# Reshaping a minibinder for the VWFA domain of mouse VWA2

The target is a VWFA domain from mouse von Willebrand factor A domain-containing protein 2 (VWA2). Its binding site centres on a largely hydrophobic strand with accessible backbone groups, bordered by loops and helices.

Target sequence: DVLFLLDSSAGTTLGGFRRAKAFVKRFVQAVLREDSRARVGIASYGRNLMVAVPVGEYQHVPDLIRSLDSIPFSGGPTLTGSALLQVAEHGFGSASRTGQDRPRRVVVLLTESRSQDEVSGPAAHARARELLLLGVGSEILQAELVKITGSPKHVMVHTDPQDLFSQIPELQRRL

The binder is a 69-residue helical protein that meets this site with its first two helices and the loop between them.

Starting binder sequence: SLKENYKQLENYAKFFLKAFPNLSLKKFEKRMKWQIKIFRSNDPGLTAKIAKEFLKQLKEVYREYKKAQ

Co-folded model of the target and the binder:
Amino acid sequence: DVLFLLDSSAGTTLGGFRRAKAFVKRFVQAVLREDSRARVGIASYGRNLMVAVPVGEYQHVPDLIRSLDSIPFSGGPTLTGSALLQVAEHGFGSASRTGQDRPRRVVVLLTESRSQDEVSGPAAHARARELLLLGVGSEILQAELVKITGSPKHVMVHTDPQDLFSQIPELQRRL
Amino acid sequence: SLKENYKQLENYAKFFLKAFPNLSLKKFEKRMKWQIKIFRSNDPGLTAKIAKEFLKQLKEVYREYKKAQ
Repeated sequence: DVLFLLDSSAGTTLGGFRRAKAFVKRFVQAVLREDSRARVGIASYGRNLMVAVPVGEYQHVPDLIRSLDSIPFSGGPTLTGSALLQVAEHGFGSASRTGQDRPRRVVVLLTESRSQDEVSGPAAHARARELLLLGVGSEILQAELVKITGSPKHVMVHTDPQDLFSQIPELQRRL
Repeated sequence: SLKENYKQLENYAKFFLKAFPNLSLKKFEKRMKWQIKIFRSNDPGLTAKIAKEFLKQLKEVYREYKKAQ
């Protein structure tokens, strides 16, 4: 299970938000054709978490793209910590399974802006709930993304915004 | 604020309907209830009574969209 969490705050700008959506679109087109076990969700955040595609609801690539294209840029504050708490509580639905058949839960955070709230506590909470956090963003955010993910190994940064798309193969390997 | 919360939900509803123009009212209502539940987790001022009113107004957005089709 993979939830893409897209920063839609004013700090990421409309251009950054559009690039994040394009990244997810290309990733989904490359991956879901061949892996029927992968379930993808899509959410955006700024002030509040907005879930556009619940994990597993739309596994048909055209439906995912249509939903992704429809997500509005919200602007507003960058509340990454709040979004992580909301994801930990609501991002993967209520499918609580006991035993060994529970799917691995991954959150891929795409952000180009520093959070305006505290991220360390909320991120630790999400990781304690067995969420694997991966961060994708600008190199200037590396320290914050390491705090969020808990490890520099889970952070993918780019120096040039256009280089975001080169990170799709590495993300595939990590999933 | 509650005004901002409703505006975000209304925008979401409009974009969701644009993405899925053949969506039934039942499926639309289920999705709106879930999104409202997420908002309530962060806003104690979003009471059950207010949530019901939000849902009522969002269902009207659905009906207006279908009427324009």

All structures and binding outcomes here come from computer prediction, with no laboratory measurement. Each trial alters the baseline, meaning the best design so far, and is compared with it.

## The binder's loop and its flanking helices

Trial 1 makes the change p.Phe20Lys in the binder's loop, where phenylalanine rests against the target's Tyr58, Asp63 and Ser67. The change is predicted to boost binding and enters the baseline. Lysine stays against the target's Tyr58 and adds a salt bridge to Glu57. It probably suits this spot because its carbon chain can lie along an aromatic ring while its positive tip reaches an acid.

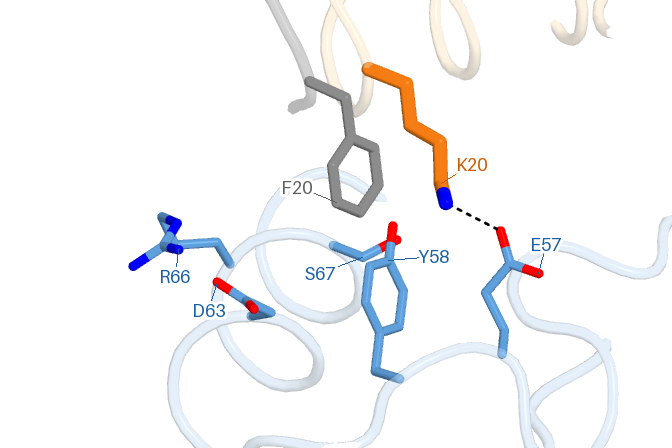
The p.Phe20Lys change, with the old side chain in gray, the new one in orange, and target residues Glu57, Tyr58, Asp63, Arg66 and Ser67 in blue. These views use one predicted model apiece and draw its polar contacts as dashes; the text counts only contacts that most of the models share.

In trial 2, p.Ile38Ala alters a helix 2 residue that touches the target's Leu49, Gln86 and His90. The predicted effect is strongly negative, so isoleucine stays. The variant cannot be placed reliably on the target, leaving its contacts unknown. Alanine's single methyl group is probably too small to span the space between the target's strand and the adjacent helix.

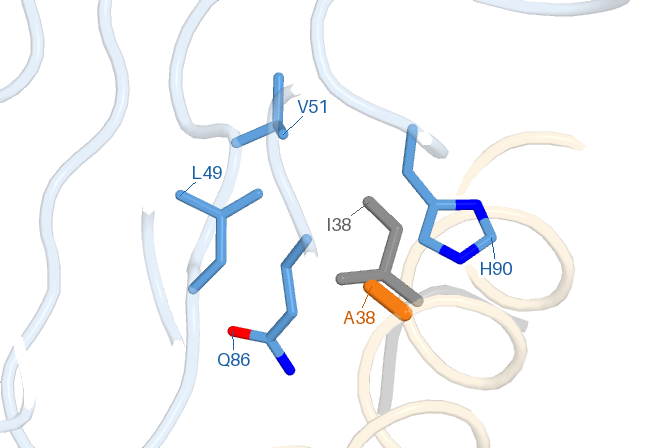
The p.Ile38Ala change beside target residues Leu49, Val51, Gln86 and His90.

Trial 3 tests p.Phe15Leu on helix 1, where the ring covers the target's Ala52, Ser70, Ile71 and Pro72. This is expected to reduce affinity and is set aside. Of those partners, leucine keeps only Ser70, and the binder's Gln8 loses its hydrogen bond to the target's Asn48. A branched side chain may sit awkwardly on a surface that accommodates a flat ring.

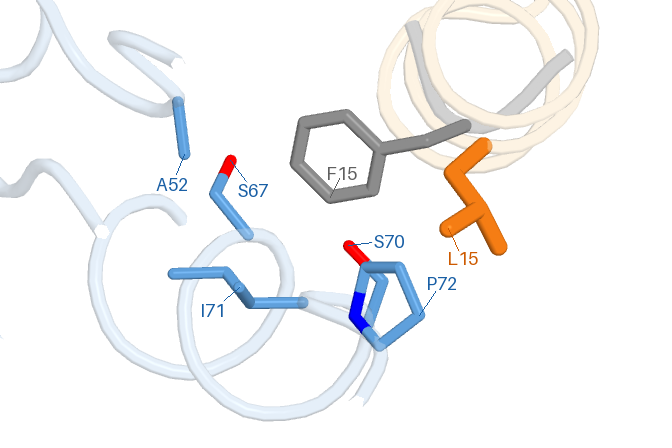
The p.Phe15Leu change facing target residues Ala52, Ser67, Ser70, Ile71 and Pro72.

Trial 4 combines p.Arg31Lys/p.Ile38Met on helix 2. The arginine leans on the target's Pro54 and forms a salt bridge with Glu57, while the isoleucine meets Leu49, Gln86 and His90. The pair is predicted to diminish binding, and neither change is kept. Lysine only grazes Glu57. Methionine retains His90 and makes a backbone hydrogen bond to Gln86, but misses Leu49. Helix 1 also loses polar links to the target's Arg47 and Asn48. Either change could be responsible.

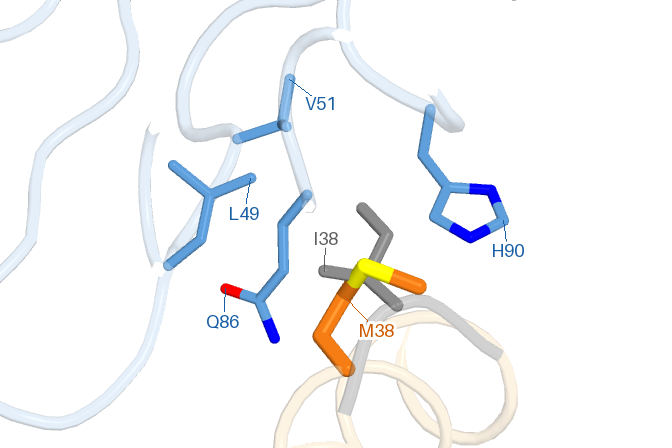
The p.Ile38Met change among target residues Leu49, Val51, Gln86 and His90.

## Helix 1 across the target's strand

Trial 5 introduces p.Tyr12Lys/p.Phe15Gly. The tyrosine lies over the target's Met50 and Val51 and hydrogen-bonds to the Val51 backbone, while the phenylalanine covers Ala52 and Ser70 through Pro72. Together they have a negative predicted effect, and the baseline stands. Lysine keeps the Met50 contact and the backbone bond but no longer nestles against Val51, and glycine scarcely reaches Ser70. The binder's Glu4 and Asn5 also lose their polar contacts. This trial alone cannot divide the cost between the two changes.

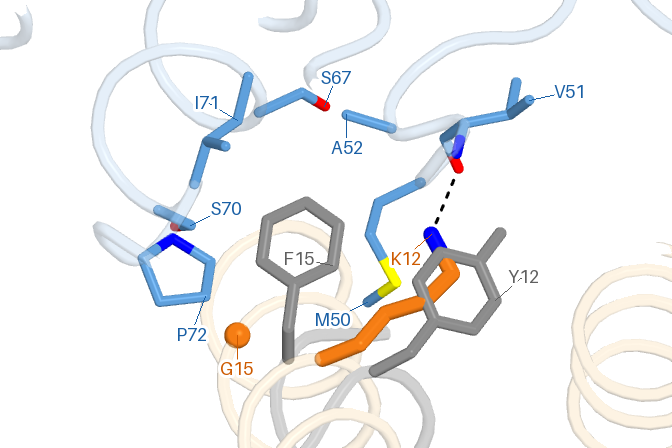
The p.Tyr12Lys/p.Phe15Gly changes with target residues including Met50, Val51, Ala52, Ser70 and Pro72.

Trial 6 applies p.Phe15Lys alone, again replacing the ring over the target's Ala52 and Ser70 through Pro72. It is expected to reduce affinity, so it is dropped. Lysine makes only glancing contact with Ser70, and the binder's Lys20 fits less closely against the target's Glu57. One plausible cost is bringing a charge to a mostly nonpolar patch without gaining a salt bridge.

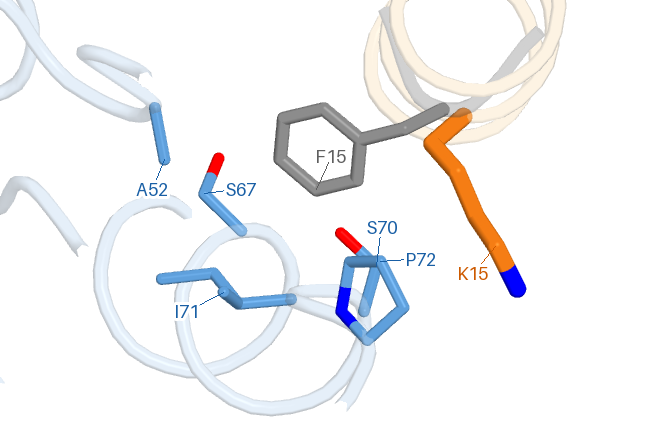
The p.Phe15Lys change near target residues Ala52, Ser67, Ser70, Ile71 and Pro72.

## The target's Arg47 loop and the adjoining strand

Trial 7 makes p.Glu4Tyr/p.Phe39Val. The glutamate on helix 1 forms a salt bridge with the target's Arg47, and the phenylalanine on helix 2 touches Asn48 and Met50. The combination is expected to enhance affinity, and both changes join Lys20 in the baseline. Tyrosine now lies against Arg47, while valine keeps only Asn48. The binder's Tyr12 trades its backbone bond for a hydrogen bond to the target's Ser44 and contacts with Ala52 and Pro72. The helices may settle differently over the strand, though neither change can be credited alone.

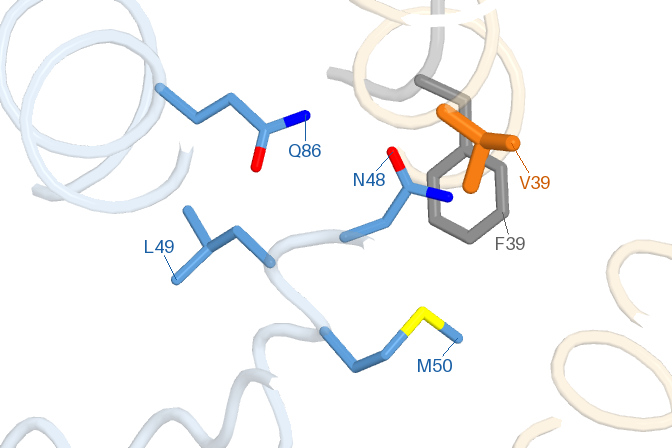
The p.Phe39Val change beside target residues Asn48, Leu49, Met50 and Gln86.

In trial 8, p.Gln35Leu replaces a helix 2 glutamine that hydrogen-bonds to the backbone of the target's Leu49 and Val51 and rests on Met50. This is predicted to diminish binding sharply, and glutamine is retained. No dependable bound arrangement emerges. Leucine's side chain cannot form hydrogen bonds, so it would probably cover the strand's polar backbone groups without satisfying them.

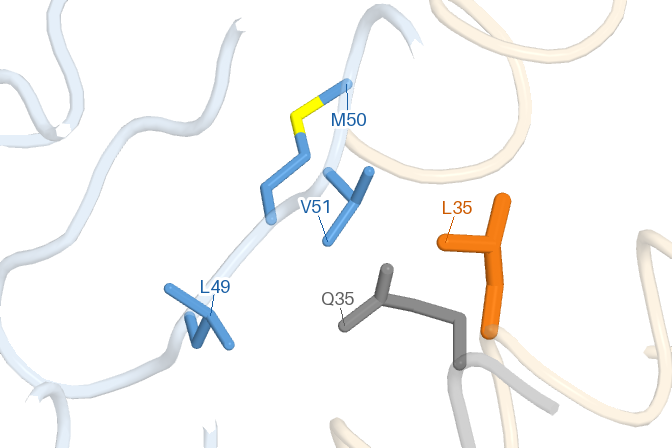
The p.Gln35Leu change at target residues Leu49, Met50 and Val51.

## The patches on either side of the strand

Trial 9 tests p.Phe15Ile, where the baseline's ring now touches the target's Ala52, Ser67, Ser70, Ile71 and Pro72. The predicted effect is markedly negative, and the change is discarded. Isoleucine reaches only Ser70 and Pro72. Because it branches right beside the backbone, it may crowd the target or strain helix 1.

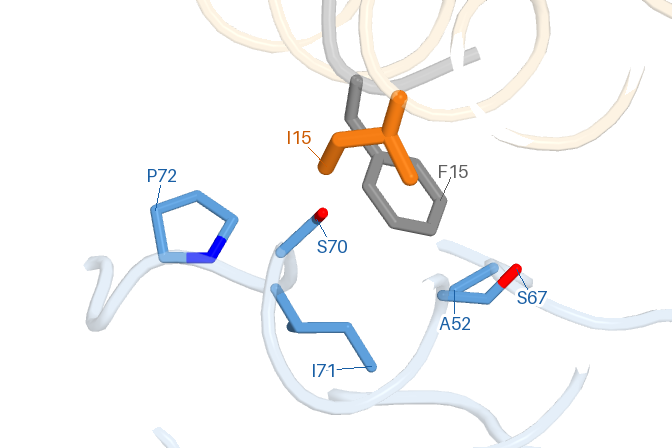
The p.Phe15Ile change opposite target residues Ala52, Ser67, Ser70, Ile71 and Pro72.

Trial 10 pairs p.Arg31Gln/p.Asn42Thr on helix 2. In this baseline the arginine rests on the target's Pro54, and the asparagine lightly brushes Arg47, Asn48, Ser82 and Gln86. The pair is expected to reduce affinity greatly and is not carried forward. Glutamine hardly engages Val51 or Pro54, whereas threonine hydrogen-bonds to Asn48 and Gln86. Lost packing on Pro54 or threonine's poorer fit in a helix could outweigh those new bonds, but the effects are not separated.

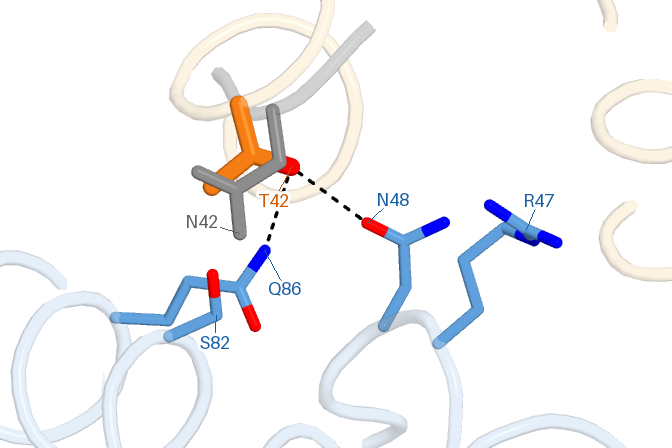
The p.Asn42Thr change among target residues Arg47, Asn48, Ser82 and Gln86.

Trial 11 makes p.Ile38Leu. The isoleucine contacts the target's Leu49, Gln86 and His90, with a backbone hydrogen bond to Gln86. The swap is predicted to diminish binding by a wide margin, leaving the baseline unchanged. Leucine preserves the backbone bond and the His90 contact but loses the close fit with Leu49 and Gln86. Since the two side chains are isomers, shape seems to matter here beyond size or hydrophobicity. Methionine also misses Leu49 in trial 4.

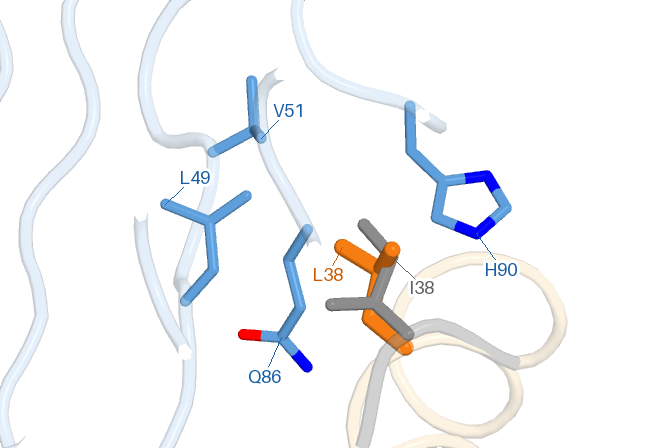
The p.Ile38Leu change with target residues Leu49, Val51, Gln86 and His90.

Trial 12 introduces p.Gln35Lys at the glutamine that touches the target's Met50 and bonds to the backbone of Leu49 and Val51. Its predicted effect is heavily negative, so glutamine remains. As with leucine at this position, the modelled complex is too uncertain to read. An amide can both donate and accept hydrogen bonds, whereas lysine's tip only donates, so it probably cannot pair with the strand in the same way.

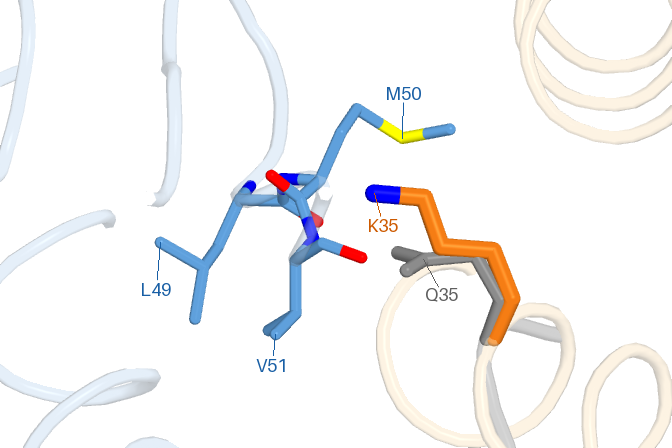
The p.Gln35Lys variant laid onto the baseline's pose, with target residues Leu49, Met50 and Val51.

In trial 13, p.Lys37His alters a helix 2 lysine lying against the target's His90. The change is expected to reduce affinity and is left out. The new histidine only skims His90, perhaps because it lacks lysine's reach and flexibility.

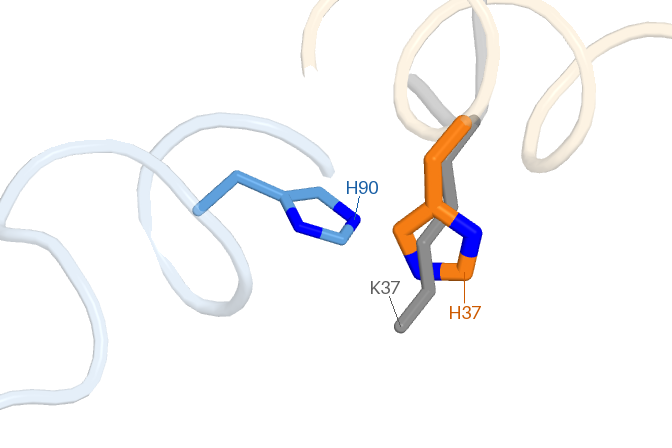
The p.Lys37His change next to the target's His90.

## Positions on helices 1 and 3

Trial 14 applies p.Phe15Gly by itself, replacing the ring that meets the target's Ala52, Ser67 and Ser70 through Pro72. This is predicted to boost binding, and the variant becomes the baseline. Glycine has almost no contact with Ser70, but the binder's Ala19 gains a backbone hydrogen bond to the target's Arg66. The binder's Tyr12 also returns to the target's Val51, although it does so in several unfavorable variants too.

The contacts therefore explain the gain only in part. Having no side chain may let helix 1 settle in a way that leucine, isoleucine and lysine obstruct. The result also casts suspicion on p.Tyr12Lys in trial 5, though that trial uses a different baseline.

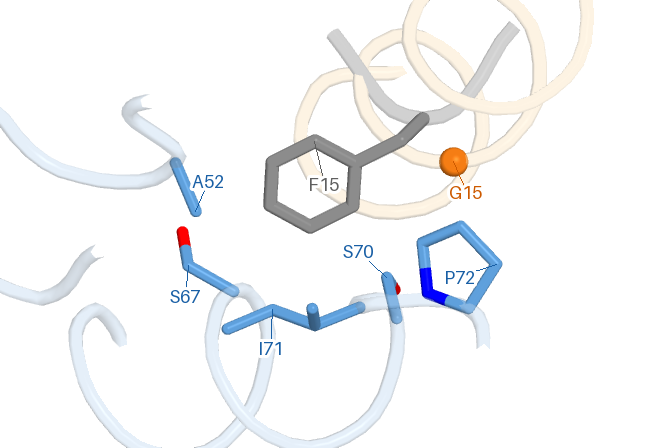
The p.Phe15Gly change facing target residues Ala52, Ser67, Ser70, Ile71 and Pro72.

Trial 15 tests p.Tyr4Glu/p.Tyr65Phe. The binder's Tyr4 lies against the target's Arg47, while Tyr65, on binder helix 3, has no consistent target contact. The predicted effect is roughly neutral, and the baseline is kept. Glutamate restores the salt bridge with Arg47, and the new phenylalanine likewise finds no lasting partner. Packing and charge pairing may serve about equally well at Arg47, provided the helix 3 change hides no difference.

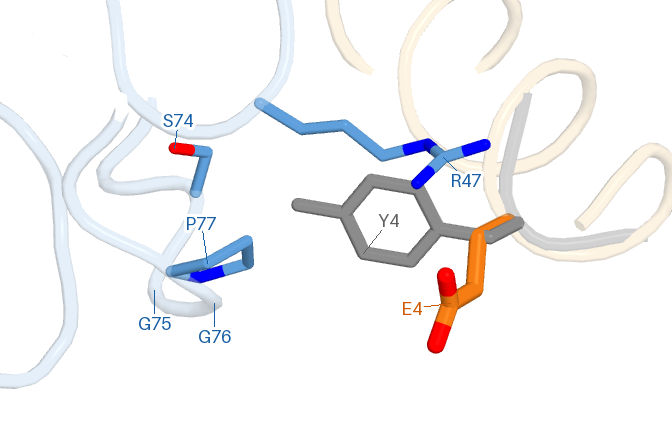
The p.Tyr4Glu change near target residues Arg47, Ser74, Gly75, Gly76 and Pro77.

## The whole interface

The best design overall comes from trial 14 and carries p.Glu4Tyr/p.Phe15Gly/p.Phe20Lys/p.Phe39Val. Together these changes are expected to enhance affinity greatly over the start, and the interface is modelled with confidence.

Final binder sequence: SLKYNYKQLENYAKGFLKAKPNLSLKKFEKRMKWQIKIVRSNDPGLTAKIAKEFLKQLKEVYREYKKAQ

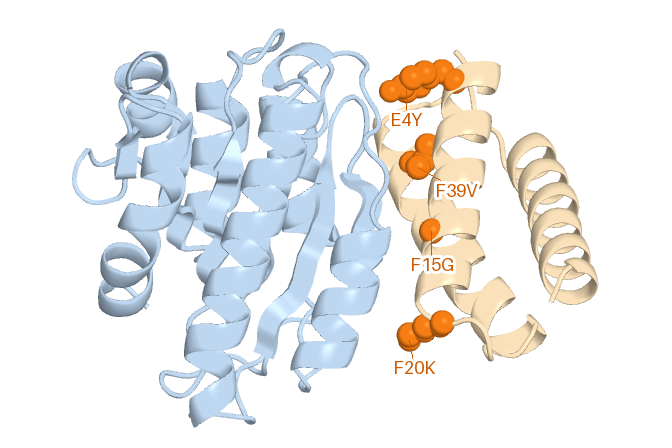
The final complex, with the target in pale blue, the binder in pale orange, and side chains that differ from the start as orange spheres.

The predictions favor a binder that satisfies the backbone of the target's strand while covering its hydrophobic side chains. The clearest preferences are for glutamine at binder position 35, bonding to the target's Leu49 and Val51, and isoleucine at position 38, fitting between the target's Leu49 and His90. The binder's aromatic Tyr12 and Trp34 cover the strand nearby, although neither is tested alone.

Around this core, the predictions favor lysine at binder position 20, near the target's Glu57, and keeping lysine at 37. Support for the binder's Arg31 and the smaller Val39 comes only from paired changes, and position 4 appears to accept tyrosine or glutamate. At position 15, glycine fares best, followed by phenylalanine.

The predictions argue against leucine or lysine at binder position 35, a smaller or differently branched side chain at 38, histidine at 37, and leucine, isoleucine or lysine at 15.